Substitutions in a minibinder for a DUF3794 domain-containing protein

The target is a DUF3794 domain-containing protein from Bacilli: MVNGTVPPTTTFAPGCPVANPQTCCQIVVEFKTQLVPPALDLGEDTIRNVNVEVVGPVIEGVCPEKVIVCGKVRKTFEYTAVLDNGMTMINTITDERPFQCVIDRDDANAGDQFEVVGSAVLCKGMPRVQNSGEHKGPNDTTVTVFWKVLEKDIIKVCIRKVIPE

The starting binder is a helical miniprotein of 71 residues: SKYSKEFFEAIFDFIKDNVKKLSDEEIFSILSFILRESREAIPRLFVAIQDLSAEDYARILRIYTQVRRAQ

The predicted pose of the binder on its target:
Amino acid sequence: MVNGTVPPTTTFAPGCPVANPQTCCQIVVEFKTQLVPPALDLGEDTIRNVNVEVVGPVIEGVCPEKVIVCGKVRKTFEYTAVLDNGMTMINTITDERPFQCVIDRDDANAGDQFEVVGSAVLCKGMPRVQNSGEHKGPNDTTVTVFWKVLEKDIIKVCIRKVIPE
Amino acid sequence: SKYSKEFFEAIFDFIKDNVKKLSDEEIFSILSFILRESREAIPRLFVAIQDLSAEDYARILRIYTQVRRAQ
């Protein structure tokens, strides 16, 4: 090679992959939701129409080799509430849980920019009712109620580095 | 569901009007139909029948538990 060494071109065909990987964290988020008024025991139909979503995942911080993501998980569901006087009504409740997760990135340093590229609820666990008791129901019947429900979800959040032009 | 909300309300009224005349097997069948055709009607049923006597309300709730176990 002569002294006029031509630097090798670093550009190949358009669309050639750049080493800017997408990486993700996966975490379990547990909801311990109080039911006030309590839920009428309808067996598998006690807790209904469970909807779970990841809300506003954002980059919280960038440290050497680490990226911190935060956000909220929002859960909405329906149940049959038993009021103090024994009457029942359909109730809908929304509960939120904040989350944080850490993603290892060899290419992260303080001041670097990352962005969230997606999020998903991978799995919704079966709701499990708790804190059972007896309660006055309609026309002074005695009914079984639950004061608490547990539910676990698996969420995924994915990020990539923002590459300046 | 292929059935209207009003259709199920008529079933709720039928149950309320006839609870003492219906056998446990007949109530079981009606609840099984509701659960199969429109599961979301079940919570509405238990709101609709809450003006029944404690005995009749508890009986229907007990039979519903049996319907669920049979699934």

The site on the target includes an acidic loop carrying Leu42, Glu44 and Asp45, strand residues such as Arg48, Thr80, Thr88 and Ile90, and a stretch from Pro138 to Val143. The binder faces it with helices 3 and 4 and the loop between them. All structures and binding changes here are computed, with each variant judged by its predicted interface and none measured. Each design is compared with the parent, the best design up to that point.

What does Gln50Lys do in the binder's loop between helices 3 and 4?

Result: It is predicted to impair binding severely. Gln50 hydrogen-bonds to both the side chain and backbone of target Thr88 and rests against Pro138. With lysine, the binder cannot be placed reliably. An amide can both donate and accept hydrogen bonds, whereas lysine only donates, which may explain the loss.

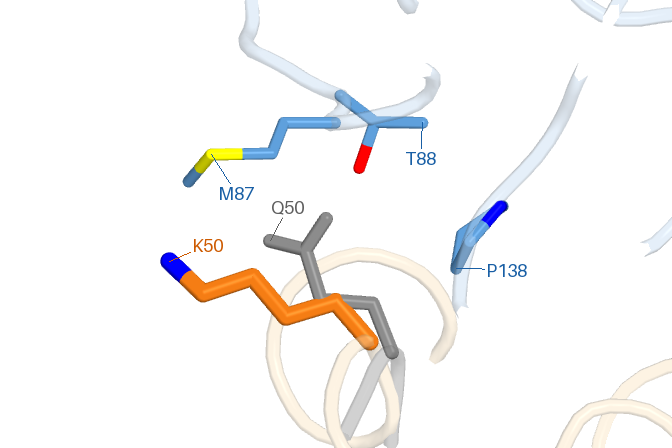
Gln50Lys near target Met87, Thr88 and Pro138, with the old side chain in gray, the new one in orange and target residues in blue. Each close-up shows one of several predicted models, with close polar atoms joined by dashes; the text counts only contacts that most of the models share.

How does Arg39Phe, in helix 3, fare?

Result: Predicted binding falls sharply. Arg39 forms a salt bridge with target Asp45, which an uncharged aromatic ring cannot replace, and the variant has no trustworthy bound position. The acidic loop appears to need a positive partner here.

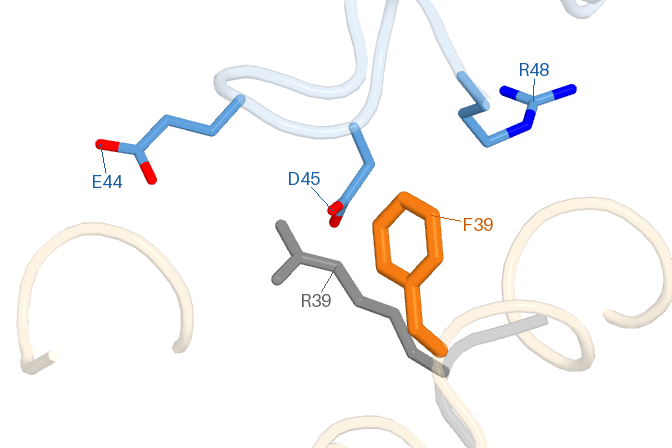
Arg39Phe beside target Glu44, Asp45 and Arg48.

What happens with Leu61Trp in helix 4?

Result: This design is predicted to impair binding greatly. Leu61 only grazes target Asp41, Leu42 and Val143, yet tryptophan leaves the binder's placement uncertain. The large rigid ring may simply have too little room.

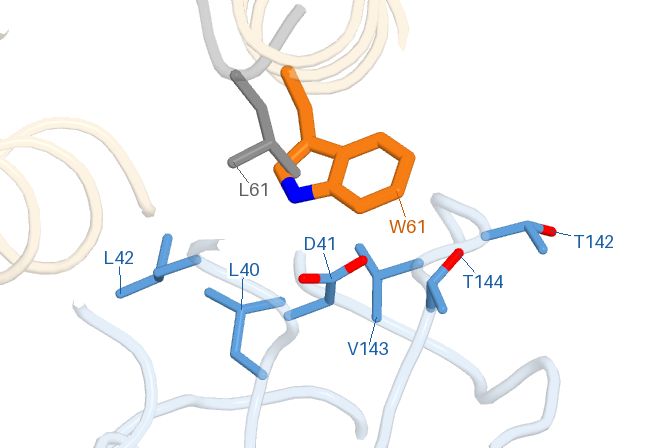
Leu61Trp among target Leu40, Asp41, Leu42 and Val143.

What comes of pairing a loop substitution with one in helix 4, Leu52Lys/Leu61Val?

Result: A large loss of binding is predicted. In the parent, the backbone of Leu52 hydrogen-bonds to target Asn139 and Leu61 lies lightly against the target. The variant yields no dependable complex. Added charge at 52 or lost hydrophobic bulk at 61 could be responsible, and this design cannot separate them.

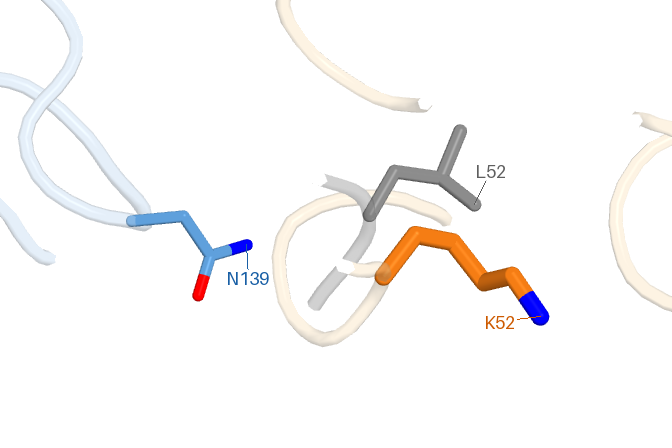
Leu52Lys beside target Asn139.

And Leu61Ile on its own?

Result: Predicted binding is essentially unchanged, and the parent stays. Isoleucine keeps only a glancing contact with target Val143. Elsewhere, binder Pro43 trades its contact with target Arg48 for a backbone hydrogen bond to Thr80, binder Val47 reaches target Thr88 and Met89, and binder Ala54 draws away from target Thr141. An aliphatic side chain of leucine's size seems to fit where tryptophan does not.

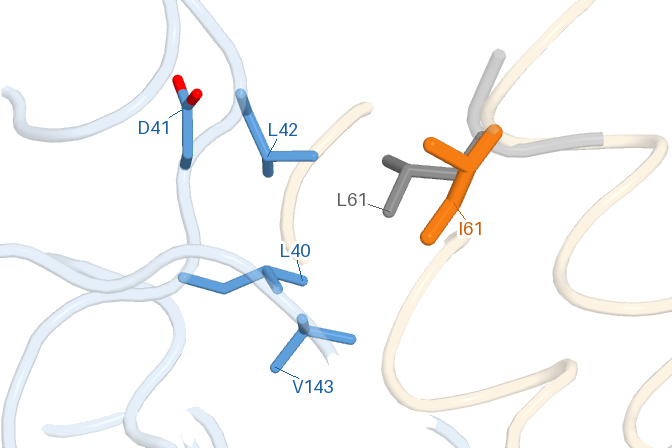
Leu61Ile near target Leu40, Asp41, Leu42 and Val143.

What is the effect of Glu40Pro, near the start of helix 3?

Result: The substitution is predicted to improve binding, and this design becomes the parent. Glu40 has no lasting contact with the target, while proline lies against target Arg48, taking over from binder Pro43. The Pro43 backbone now hydrogen-bonds to target Thr80, and binder Arg44 and Val47 gain contacts with target Ile90 and Thr88, respectively. Removing a negative charge near the acidic loop may help the helix settle.

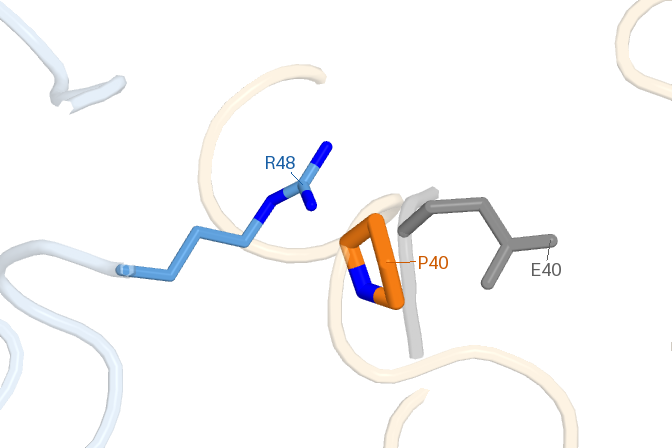
Glu40Pro beside target Arg48.

How does the binder respond to Gln50Arg/Arg68Lys, in the loop and late in helix 4?

Result: The pair is predicted to impair binding heavily. In the parent, Gln50 holds target Thr88, while Arg68 hydrogen-bonds to the backbone of target Leu42 and lies along Leu42 and Gly43. The variant has no reliable docked arrangement. The earlier lysine result makes position 50 a suspect, but neither substitution is tested alone.

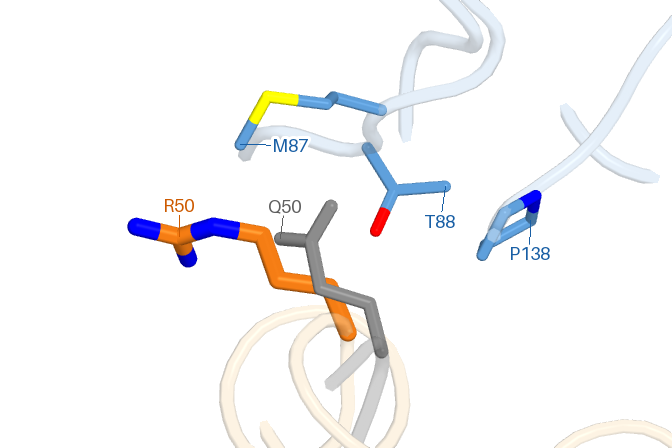
Gln50Arg near target Met87, Thr88 and Pro138.

What follows from reversing a charge with Arg39Glu?

Result: Binding is predicted to be much weaker. In this parent, Arg39 forms salt bridges with target Glu44 and Asp45. Glutamate instead puts a negative charge close to Asp45, and binder Gln50 loses its backbone hydrogen bond to target Asn139. Together with the phenylalanine result, this suggests that the positive charge matters.

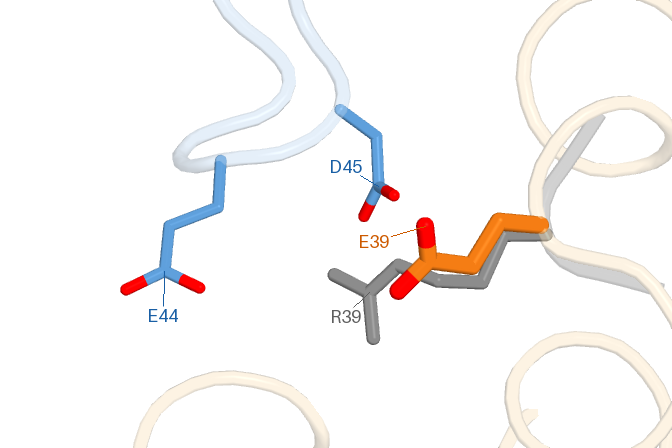
Arg39Glu facing target Glu44 and Asp45.

What does Tyr64Ile do in helix 4?

Result: It makes little difference to predicted binding and is not kept. Tyr64 rests on target Leu42 and hydrogen-bonds to Asp45, whereas isoleucine makes no persistent contact. Binder Ile42 gains a contact with target Asp45, which may compensate. A visible hydrogen bond is not necessarily an essential one.

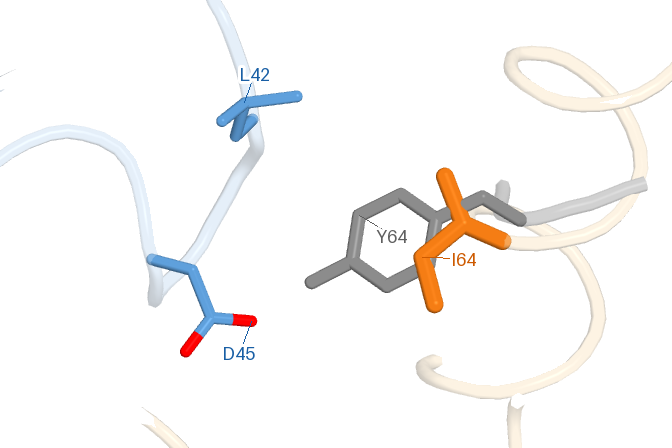
Tyr64Ile near target Leu42 and Asp45.

How does Leu52Asn fare in the binder's loop?

Result: It is predicted to impair binding markedly. The backbone hydrogen bond to target Asn139 survives, although binder Pro43 loses its own to target Thr80. The local contacts do not explain so large a drop. One possibility is that leucine's hydrophobic side chain holds the loop in shape, which would also fit the earlier design containing Lys52.

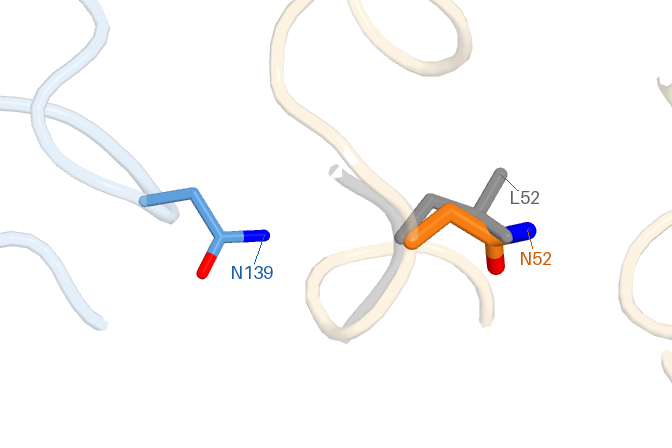
Leu52Asn beside target Asn139.

What about Leu35His, in helix 2?

Result: Predicted binding weakens. Leu35 only brushes target Asp45, and histidine forms a hydrogen bond to it, so the contacts alone would suggest a gain. Perhaps the new bond does not repay the cost of putting a polar ring where leucine supports the binder's fold.

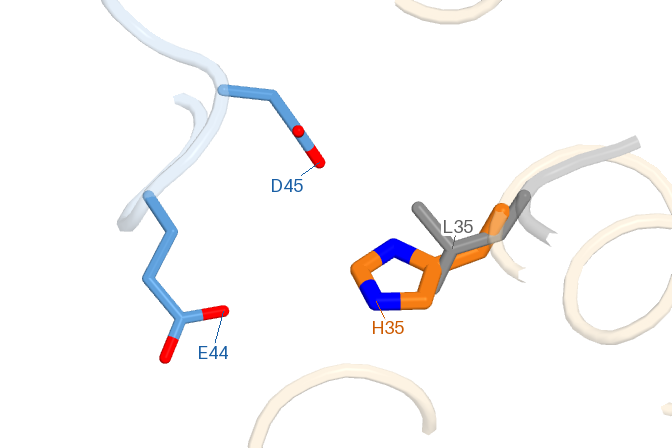
Leu35His near target Glu44 and Asp45.

What happens when helix 3 carries Val47Glu?

Result: A steep decline in binding is predicted. Val47 nestles against target Thr88, Met89 and Ile90, and glutamate retains only Ile90. The helix also shifts its contacts: binder Pro43 replaces Pro40 against target Arg48 and loses its hydrogen bond to Thr80. A carboxylate is probably costly to bury on this largely nonpolar patch.

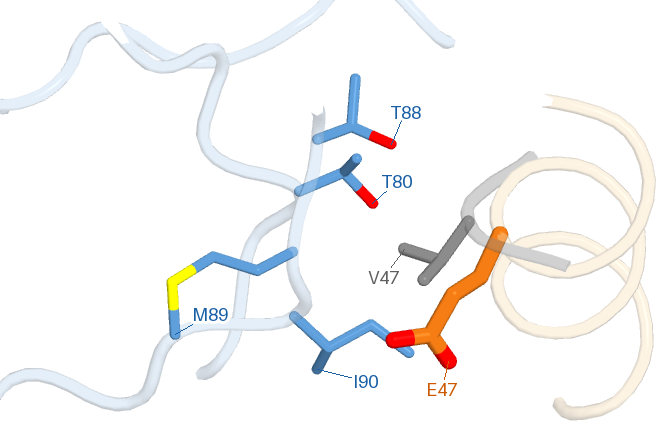
Val47Glu against target Thr80, Thr88, Met89 and Ile90.

And Pro43Tyr, in the same helix?

Result: Predicted binding stays about level, so the parent is retained. Pro43 touches target Leu42 and hydrogen-bonds through its backbone to Thr80. Tyrosine keeps both, spreads across target Asp45 to Arg48, Glu78 and Tyr79, and hydrogen-bonds to the backbones of Asp45 and Arg48. Binder Arg39, however, loses its salt bridge to target Glu44, which may offset the broader contact.

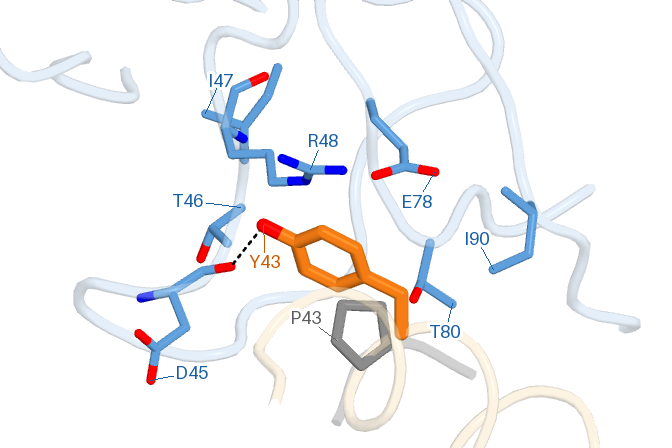
Pro43Tyr among target Asp45, Thr46, Ile47, Arg48, Glu78 and Thr80.

What is the effect of shortening a helix 3 side chain with Arg44Ala?

Result: This is predicted to impair binding. Binder Arg44 lies against target Ile90, and alanine no longer holds that contact. Binder Pro40, Pro43 and Val47 also lose their links to target Arg48, Thr80 and Thr88, respectively. Arginine's long hydrocarbon stem may help seat the helix on the strands.

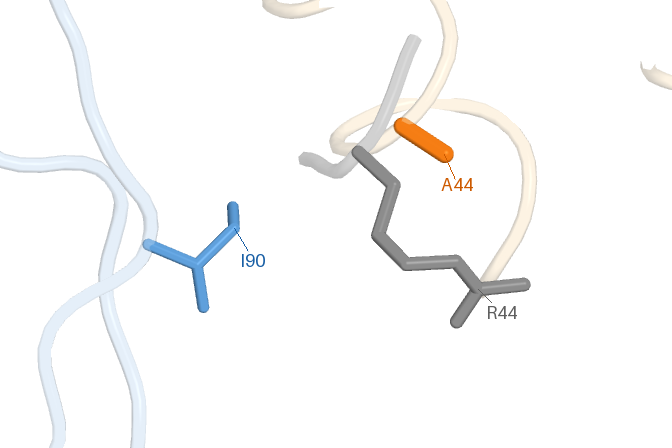
Arg44Ala beside target Ile90.

How does Ala54Gly, at the start of helix 4, turn out?

Result: Binding is predicted to improve, and Gly54 is carried forward in the new parent. Alanine skims target Asn139 and Thr141, and glycine does likewise while also coming near Pro138. So small a change in contacts does not account for the gain. Losing the methyl group may allow a closer approach or an easier backbone turn.

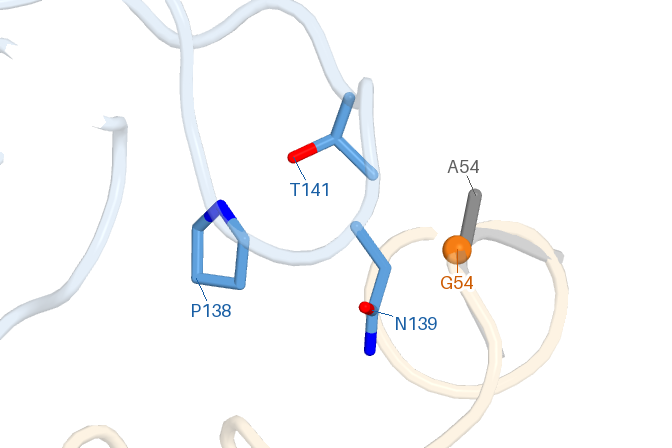
Ala54Gly near target Pro138, Asn139 and Thr141.

What does Pro40Tyr do in helix 3?

Result: No clear change in binding is predicted, and proline stays. Tyrosine leans on target Arg48 as proline does, and binder Pro43 gains a contact with target Leu42. Since such different rings perform alike, proline's backbone constraint is probably not required.

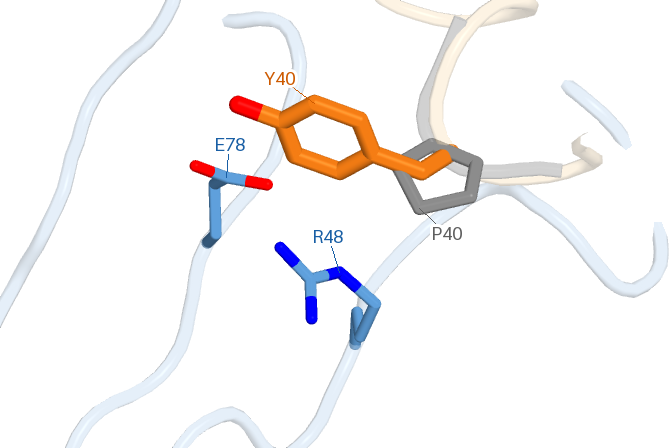
Pro40Tyr near target Arg48 and Glu78.

What comes of the adjacent helix 4 substitutions Tyr57Phe/Ala58Leu?

Result: Together they are predicted to improve binding, and both pass into the new parent. Phenylalanine keeps tyrosine's contact with target Pro138, while leucine sits firmly on target Thr141, which alanine hardly reaches. Binder Arg39 exchanges its salt bridge with target Glu44 for a hydrogen bond to that residue's backbone. Binder Gln50 gains target Met87, and binder Tyr64 and Arg68 lose target Leu42. A fuller nonpolar surface may explain the gain, but it cannot be assigned to either substitution alone.

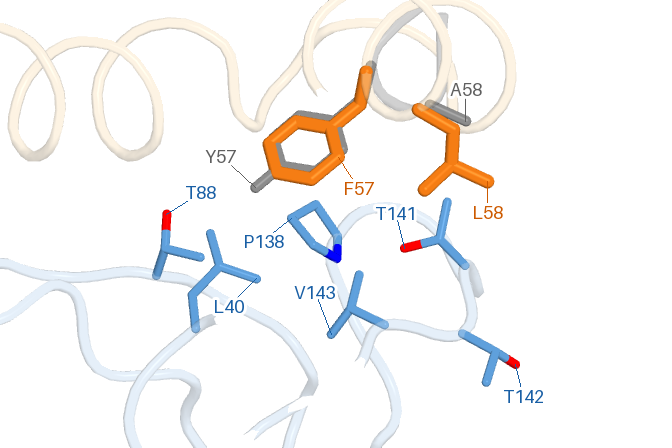
Tyr57Phe/Ala58Leu near target Leu40, Thr88, Pro138, Thr141 and Val143.

How does Pro40Ala compare?

Result: Predicted binding is much the same, and the parent stands. Alanine makes only faint contact with target Arg48, so close packing there seems dispensable. With proline, tyrosine and alanine all comparable, the earlier gain at this position more likely comes from removing glutamate.

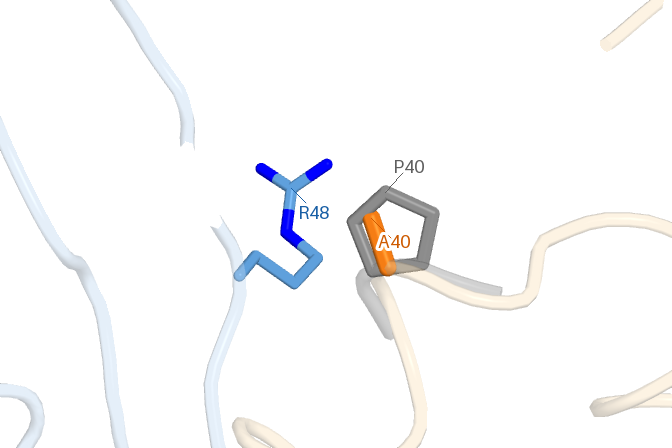
Pro40Ala beside target Arg48.

The best design overall is Glu40Pro/Ala54Gly/Tyr57Phe/Ala58Leu, which has a confidently modelled interface and is predicted to bind far better than the starting binder.

Its sequence is: SKYSKEFFEAIFDFIKDNVKKLSDEEIFSILSFILRESRPAIPRLFVAIQDLSGEDFLRILRIYTQVRRAQ

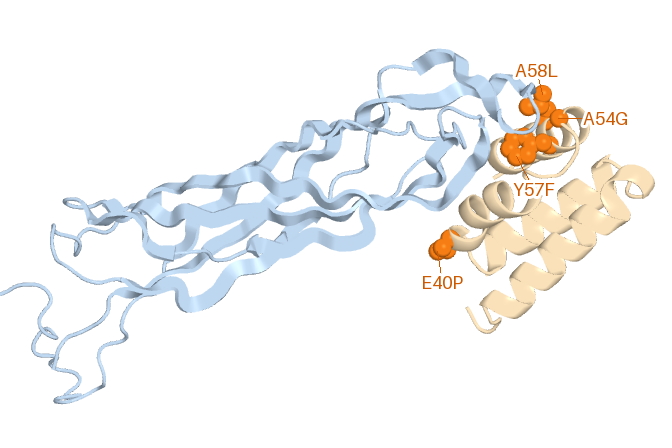
The whole final complex, with the target in pale blue, the binder in pale orange and the side chains that differ from the start as orange spheres.

What does this target want from a binder?

At the target's acidic loop, the predictions favor a positive side chain at binder position 39, where arginine pairs with Asp45, and an uncharged neighbor at 40, whose size matters little. Binder Arg68 also pairs with target Glu44 and Asp45 in the final model, though it is never changed alone.

Along the strands, they favor a compact nonpolar residue at binder position 47 against target Thr88, Met89 and Ile90, a long side chain at 44 reaching Ile90, and glutamine at 50 to hydrogen-bond with Thr88. Binder Phe46 contacts target Leu40, Leu42 and Thr88, but its importance is untested. Around target Pro138 to Thr141, the preferred binder residues are leucine at 52, glycine at 54 and the nonpolar pair Phe57 and Leu58, with leucine or isoleucine nearby at 61.

The predictions argue against losing the positive charge at binder position 39, placing glutamate at 40 or 47, or putting a basic residue at 50. They also disfavor polar replacements for the leucines at 35 and 52, alanine at 44 and tryptophan at 61. Positions 43 and 64 accept the alternatives tried, and an added contact is not by itself a sign of stronger predicted binding.